# Mutating a nanobody against an LprI-like domain

The starting design was a 125-residue nanobody that rested all three CDR loops on helices of its target, a lysozyme inhibitor LprI-like N-terminal domain-containing protein from Pseudomonadaceae. All structures here were modeled, so read every binding effect as a prediction rather than a measurement.

Target sequence: MKHPLLTIALMTAIAPFAVARNDSPAYSQCMQTAQSTLDMNNCNGAEIERQDARLNSAYKKAIAALEPAQQTQLRDAQRLWIKYRDANCKLYFSLTGGTIDQLNGAGCVLDMTKARADELLKLSEPA

Starting nanobody: EVQLVESGGGVVQPGRSLRLSCAASGFTFNFYALHWVRQAPGKGLEWIGNIRFRNKTSYNPSLKSLVTISRDDSTNTLYLQMNSLRAEDTAIYYCARDMFIFPDDDNDLDLLDSWGKGTLVTVSS

Predicted starting complex, target first:
């Protein structure tokens, strides 16, 4: 009873997953009205477009802020990251053999793309 | 392993039409932006157009009336339809995959992370 309250408050890492689905009001509203797997996939698709545009912009800003040797390092890292996303999300597209795999695979692409965009934006921020 | 294999090239007469294919494997086909690019003999690379996630397309304005890009997600195949071919359309035609799912139209070649080996189209009498 005594000490868990402060630890539990610090252990609310699950809340970031719930808040991660709030990164776009359009996505949240789309998912609220979705009635089928097809509807949910369309919601995921639209949000993937928005997050990929963020990733594209973040990558270009980061490249522009770097010296040539570091540009090469970032380009190499980004190409490896794309290969990793492909392999990781391919797992989810086939994990159960059922129709939920399409949702989980698209969710994988969405979540990884959003996280990478956030990482690259931090790289381009002033020190 | 990402693979892109072009086919359908060959010798065609001026005024005719030709459809090129690009067979893709090793990635989730319908997510990535896919491009057609050509290189005429002794010339630089010329971007033709792309097809993006959810079948959105963009074209080089100088070629827009002559070409159509489409894809079949069930066979993982990208297509380039070319009409009213002329001698200046003689080139090696490449398909390529973008780093991004929904790129903007600036088409920096460093953003194309996988390329096919190309297919030769010769427009000749």
């Amino acid at each position: 009873m005594k000490h868990p309250l402060l630890t539990i408050a610090l252990m609310t890492a699950i809340a970031p997953f719930a808040v991660a689905r709030n990164d776009s009001p359009a996505y949240s509203q789309c998912m609220q009205t979705a009635q089928s797997t097809l509807d949910m996939n369309n919601c995921n698709g639209a949000e993937i477009e928005r997050q990929d545009a963020r990733l594209n912009s973040a990558y270009k800003k980061a490249i522009a802020a770097l010296e040539p040797a570091q540009q090469t390092q970032l380009r190499d890292a980004q190409r490896l990251w794309i290969k990793y996303r492909d392999a990781n999300c391919k797992l989810y597209f086939s994990l159960t053999g059922g129709t939920i795999d399409q949702l989980n695979g698209a969710g994988c692409v969405l979540d990884m793309t959003k996280a990478r965009a956030d990482e690259l934006l931090k790289l381009s921020e002033p020190a | 392993e990402v693979q892109l294999v072009e086919s359908g090239g060959g010798v065609v007469q001026p005024g005719r039409s030709l459809r090129l294919s690009c067979a893709a494997s090793g990635f989730t086909f319908n997510f990535y932006a896919l491009h057609w690019v050509r290189q005429a003999p002794g010339k630089g690379l010329e971007w033709i157009g792309n097809i993006r996630f959810r079948n959105k397309t963009s074209y080089n304005p100088s070629l827009k009336s002559l070409v159509t890009i489409s894809r079949d997600d069930s066979t993982n195949t990208l297509y380039l339809q070319m009409n009213s071919l002329r001698a200046e359309d003689t080139a090696i035609y490449y398909c390529a995959r973008d780093m991004f799912i929904f790129p903007d139209d600036d088409n920096d070649l460093d953003l194309l992370d996988s390329w096919g080996k190309g297919t030769l189209v010769t427009v000749s009498s």

Numbering is sequential along each chain, with no antibody scheme. Residues belong to the nanobody unless labeled as the target's.

In CDR1, T28 and F31 lay against target F93, while Y32 hydrogen-bonded to target R85 and D86. In CDR2, F53 covered target G45, I48 and E49, and both R54 and K56 paired with that glutamate. CDR3 set M99, F100 and I101 against the helices, made backbone hydrogen bonds to target D52, and offered D104 and D106 to target K60.

## 1. T to I at position 28, R to Q at position 54

T28 touched target F93, and R54 formed a salt bridge with target E49. The variant brought no predicted gain or loss, so the starting design remained the parent sequence, the best so far and the base for subsequent mutations. I28 kept its contact, while Q54 only grazed target G45. The salt bridge seemed dispensable, perhaps because K56 supplied another.

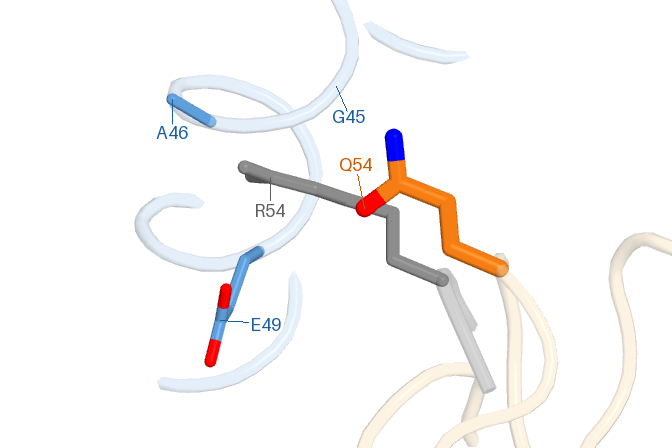
R to Q at position 54 near target G45, A46 and E49, with the old side chain gray, the new one orange and target residues blue. Here and below, any dashes link polar atoms that lie close in one sampled model; the text follows the consensus of the predictions, so the two can differ.

## 2. R to K at position 54, F to Y at position 102

R54 and F102 both met target E49, and the F102 backbone bonded to target D52. Modeled against the target, this variant lost affinity. Y102 preserved those contacts, but K54 disengaged and M99 left target Q78. Since losing the R54 bridge had been tolerated, the added hydroxyl was the likelier problem, though it was not tested alone.

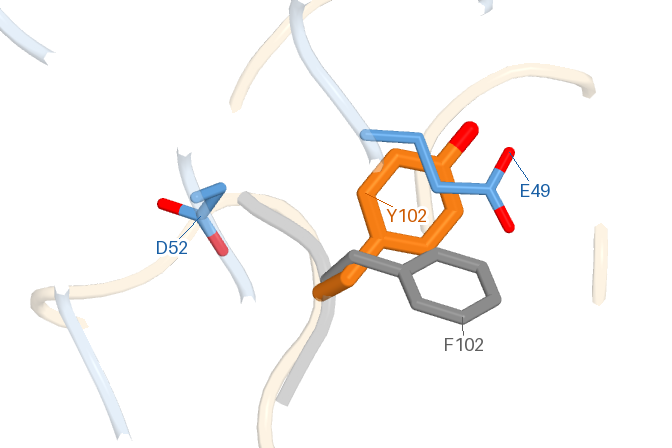
F to Y at position 102, beside target E49 and D52.

## 3. R to L at position 54, F to H at position 102

The same two neighbors of target E49 changed again. The resulting sequence was predicted to bind more loosely. L54 merely brushed the glutamate, while H102 retained the phenylalanine's contacts. The contacts did not reveal which mutation was responsible.

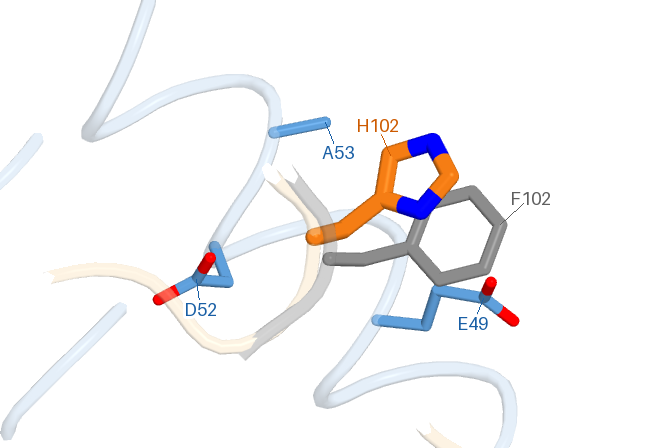
F to H at position 102, with target E49, D52 and A53.

## 4. Y to W at position 32, K to R at position 56

Y32 leaned on target I82 and D86 and hydrogen-bonded to target R85 and D86; K56 paired with target E49. In the model, this mutant looked like a step backward. W32 kept the packing but, lacking a hydroxyl, lost the hydrogen bonds. R56 held its salt bridge while R54 lost its own. Either mutation could have contributed.

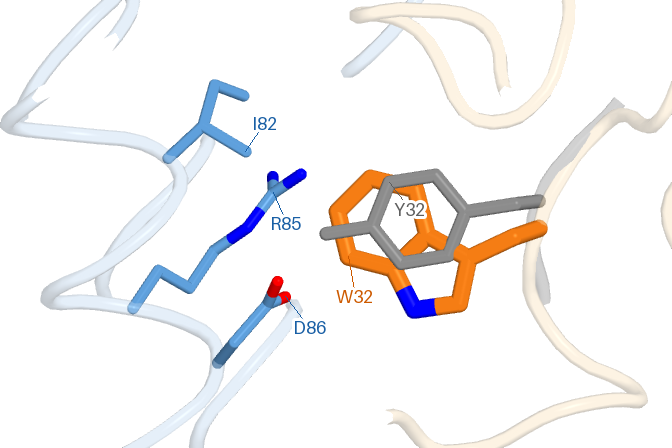
Y to W at position 32, with target I82, R85 and D86.

## 5. M to S at position 99, F to L at position 100

M99 rested on target Q78 and I82, and F100 spanned target D52, L55, N56 and Y59. The variant was dropped, with far worse predicted binding. It could not be placed reliably on the target, so its contacts were unknown. Shrinking two adjacent hydrophobic side chains plausibly removed much of the loop's anchorage.

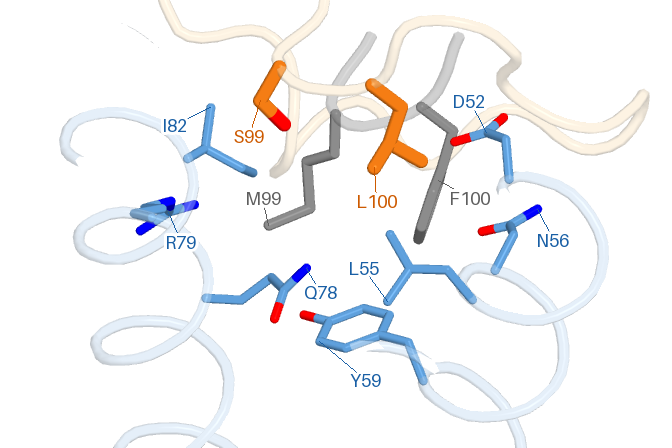
M to S at position 99 and F to L at position 100, with target D52, L55, N56, Y59, Q78 and I82.

## 6. R to H at position 54, M to R at position 99

R54 bridged to target E49, while M99 lay across target Q78 and I82. This variant showed a large loss in computed affinity, again without a dependable binding arrangement. Arginine at 99 was the stronger suspect, since it would bring positive charge near target R75 and R79, but the pair could not establish that.

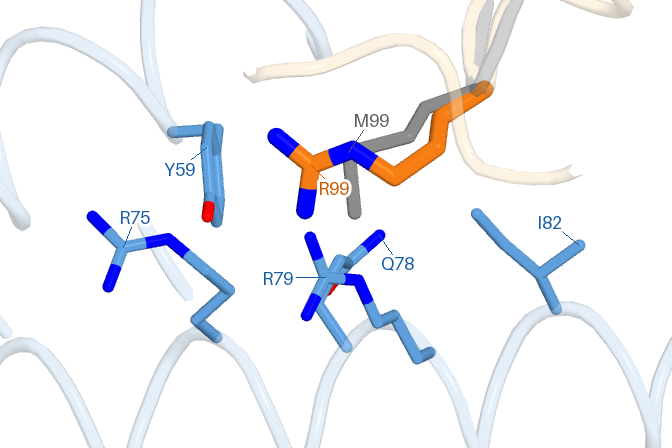
M to R at position 99, with the variant overlaid on the parent's pose near target Y59, R75, Q78, R79 and I82.

## 7. P to L at position 103, D to Y at position 113

P103 skimmed target D52 and N56, and D113 just reached target I82. The sequence containing both mutations was predicted to bind more loosely. L103 stayed peripheral, Y113 gained packing on target R79 and I82 plus a backbone hydrogen bond to that arginine, and F53 left target E49. Losing proline's restraint on the loop may have outweighed the added contacts.

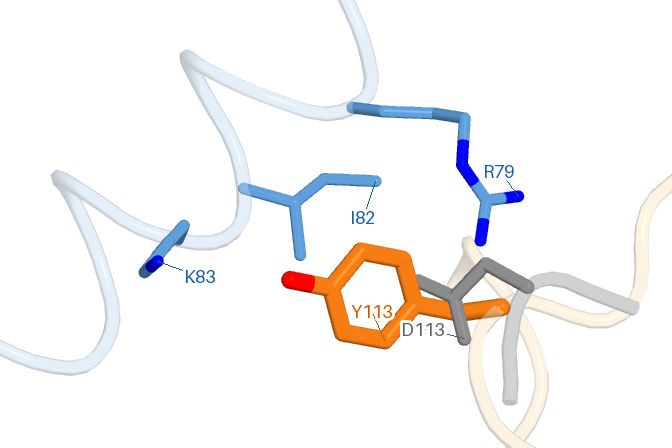
D to Y at position 113, near target R79, I82 and K83.

## 8. I to K at position 101

I101 fitted against target I48 and D52, bonding to the latter through its backbone. The mutant looked like a long step backward in the prediction. K101 still engaged target D52 but lost target I48, and F53 slipped off target G45. A charged side chain probably suited this partly hydrophobic site poorly.

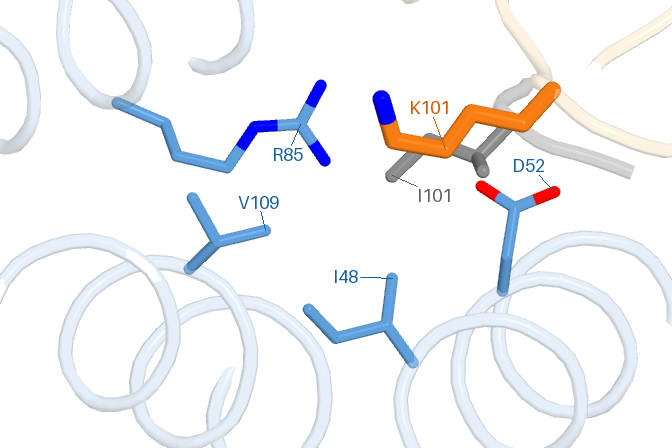
I to K at position 101, among target I48, D52, R85 and V109.

## 9. L to I at position 111

L111 lay against target Y59. The variant gave neither gain nor loss in predicted binding and was not kept. I111 made no lasting contact, suggesting that this bit of packing contributed little.

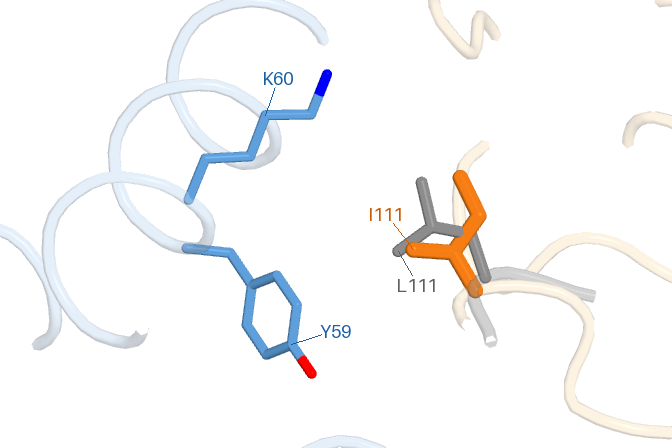
L to I at position 111, near target Y59 and K60.

## 10. R to Q at position 54, I to L at position 101

R54 paired with target E49, and I101 touched target I48 and D52. Modeled against the target, the variant showed essentially no change in affinity. Q54 disengaged, and L101 kept only the contacts with target D52. Leucine thus lost target I48 just as lysine had, pointing to charge as lysine's likelier fault.

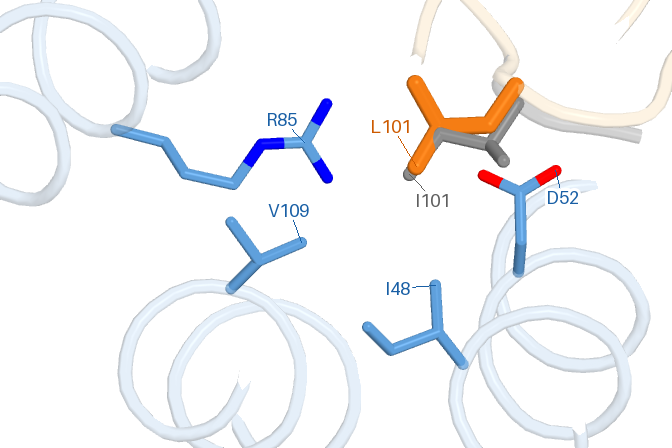
I to L at position 101, among target I48, D52, R85 and V109.

## 11. F to N at position 102

F102 rested on target E49, with its backbone bonded to target D52. The sequence containing asparagine was predicted to bind more tightly and became the parent sequence. N102 retained both interactions and added a hydrogen bond to the backbone of target E49. Elsewhere, R54 gained target G45 and R97 lost its salt bridge to target D86. A compact amide apparently suited this polar spot better than the rings tried there.

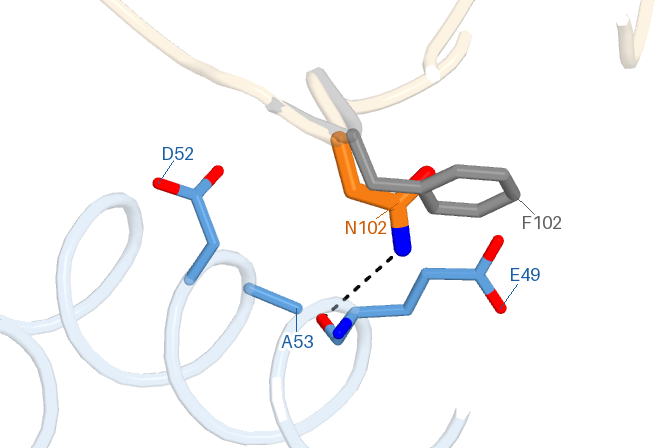
F to N at position 102, with target E49, D52 and A53.

## 12. N to G at position 55

N55 had no persistent contact with the target. The mutant looked like a wash in the model and was set aside. G55 also stayed clear, and although R97 regained target D86, no net benefit followed.

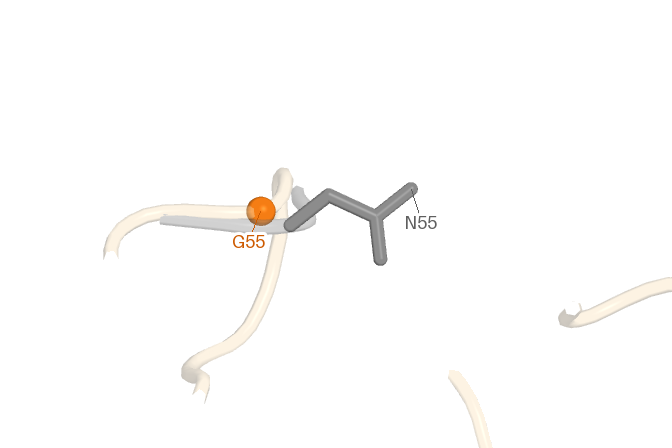
N to G at position 55, with no target residue close enough to draw.

## 13. M to Y at position 99

In the parent sequence, M99 nestled among target Y59, Q78 and I82. The variant was dropped for worse predicted binding. Y99 kept those neighbors and added packing and a hydrogen bond with target R79, so the contacts did not explain the loss. Flexible methionine may simply have fitted more comfortably than a rigid ring.

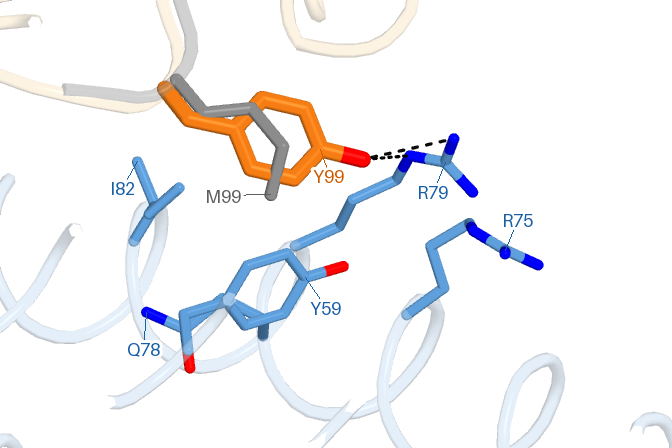
M to Y at position 99, with target Y59, R75, Q78, R79 and I82.

## 14. F to Y at position 31, P to S at position 103

F31 touched target F93 and V109, while P103 grazed target N56. This variant showed a loss in computed affinity. Y31 lost target V109, S103 remained marginal, and N102 lost its hydrogen bond to target E49. A hydroxyl in a hydrophobic patch or a slacker CDR3 could each have been responsible.

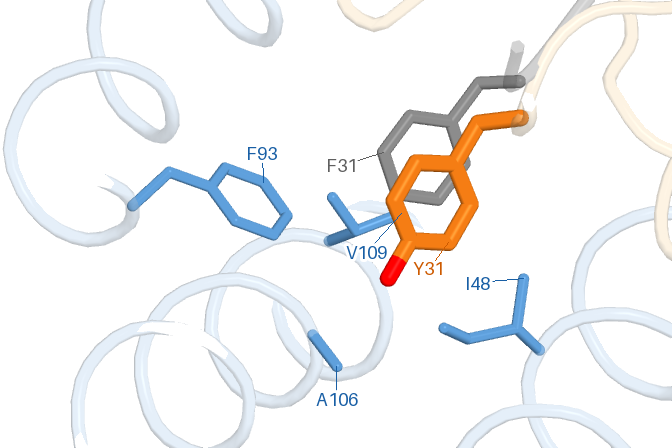
F to Y at position 31, among target I48, F93, A106 and V109.

## 15. Y to N at position 32, F to L at position 100

Y32 engaged target I82, R85 and D86, and F100 covered target D52, L55, N56 and Y59. The sequence containing both mutations was predicted to bind far more loosely. N32 scarcely reached the target, and L100 held only target N56. Both variants with L100 fared very badly, implicating the missing ring, although each carried another mutation.

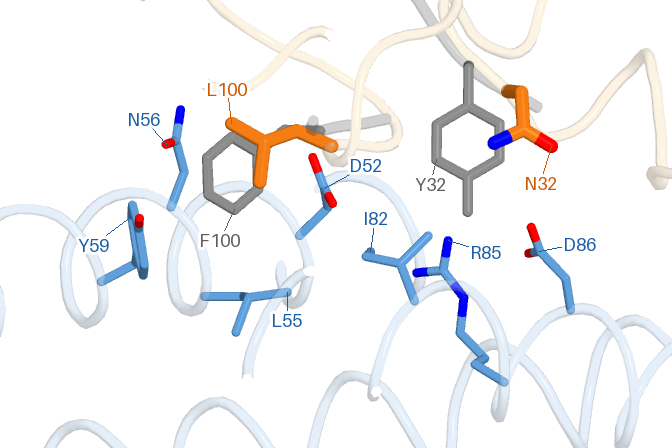
Y to N at position 32 and F to L at position 100, with target D52, L55, N56, Y59, I82, R85 and D86.

## 16. N to R at position 30, L to M at position 34

Neither N30 nor L34 touched the target consistently. The mutant looked like an improvement in the prediction, and both mutations joined N102 in the parent sequence. R30 lay on target F93 and hydrogen-bonded to target Q102, while E1 gained a salt bridge with target K83. Arginine's reach offered the simplest explanation, but M34, still out of contact, might have helped shape the loop.

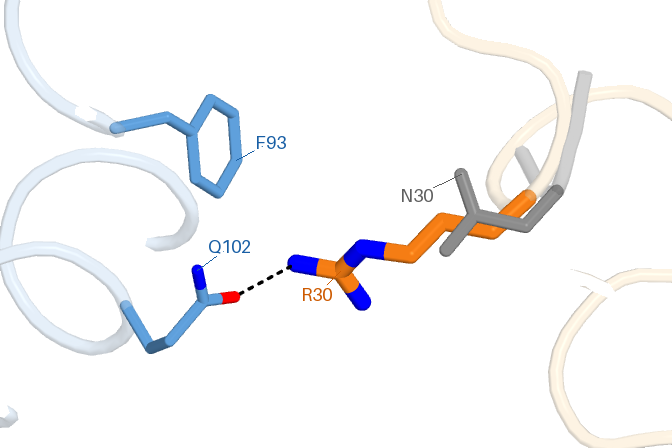
N to R at position 30, beside target F93 and Q102.

## 17. I to V at position 101

I101 still sat against target I48 and D52. The variant was dropped, its predicted binding far worse. V101 kept the same partners, so its own contacts did not account for this. However, F31 lost target V109, F53 lost target I48 and R54 lost target G45. The shorter side chain may have unsettled neighboring packing, despite polar contacts regained by R97 and D110.

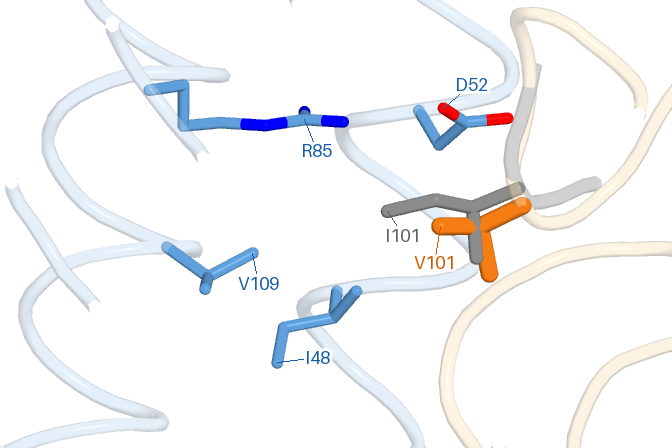
I to V at position 101, among target I48, D52, R85 and V109.

## 18. T to L at position 28, Y to S at position 32

In this parent sequence, T28 only brushed target D86, and Y32 rested on target I82 without its earlier hydrogen bonds. Modeled against the target, the variant gained affinity and became the parent sequence. L28 spread across target D86, K90 and F93, while S32 stood clear. F31 gained target I48 and A106, and R97 recovered target D86, although E1 left target K83 and F100 left target D52. Leucine's packing and the room freed at 32 may have let CDR1 settle better; neither mutation was tested alone.

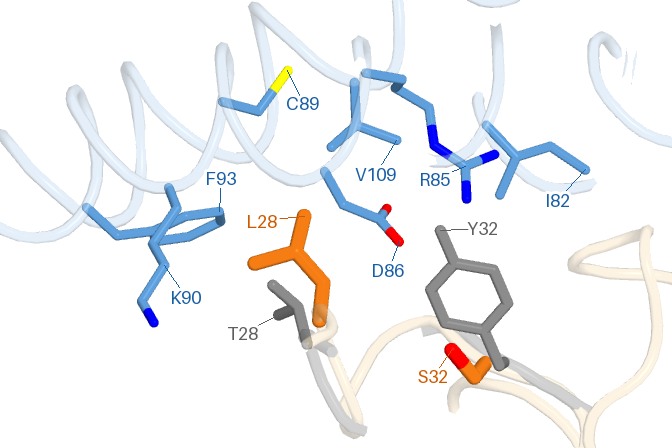
T to L at position 28 and Y to S at position 32, with target I82, R85, D86, K90 and F93.

## What the predictions favor

The best design was variant 18, carrying L28, R30, S32, M34 and N102. Its predicted binding was far better than the starting design's, and its interface was modeled with confidence.

Final nanobody: EVQLVESGGGVVQPGRSLRLSCAASGFLFRFSAMHWVRQAPGKGLEWIGNIRFRNKTSYNPSLKSLVTISRDDSTNTLYLQMNSLRAEDTAIYYCARDMFINPDDDNDLDLLDSWGKGTLVTVSS

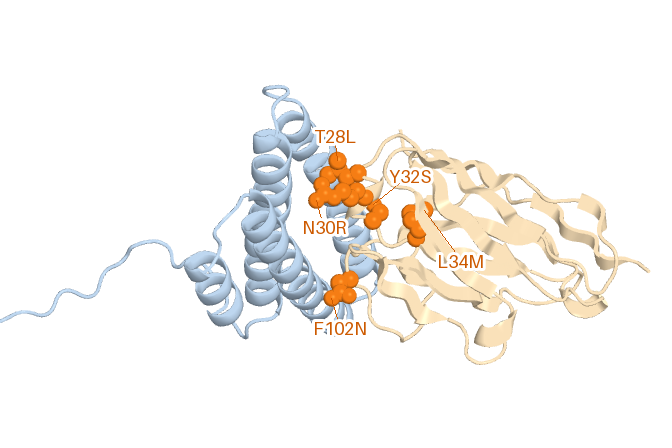
The final complex, with the target pale blue, the nanobody pale orange and side chains differing from the start as orange spheres.

The predictions favored a hydrophobic anchor in CDR3: flexible methionine at 99 against target Y59, Q78 and I82, an aromatic ring at 100 against target L55, N56 and Y59, and isoleucine at 101, with leucine tolerated. Beside it, they favored a small amide at 102 and backbone hydrogen bonds from 101 and 102 to target D52.

In CDR1, the preferred combination surrounded target F93 with leucine at 28, arginine at 30 and phenylalanine at 31; alongside these, position 32 could be small. F53 covered target G45, I48 and E49. Salt bridges completed the interface, from R54 and K56 to target E49, R97 to target D86, and D104 and D106 to target K60, though those of R54 and R97 appeared expendable.

The clearest things to avoid were lysine or valine at 101 and tyrosine at 99. Paired mutations also argued, less directly, against serine or arginine at 99, leucine at 100, polar rings at 31 or 102, tryptophan at 32 and replacing P103. Fit seemed to matter more to predicted affinity than simply adding contacts.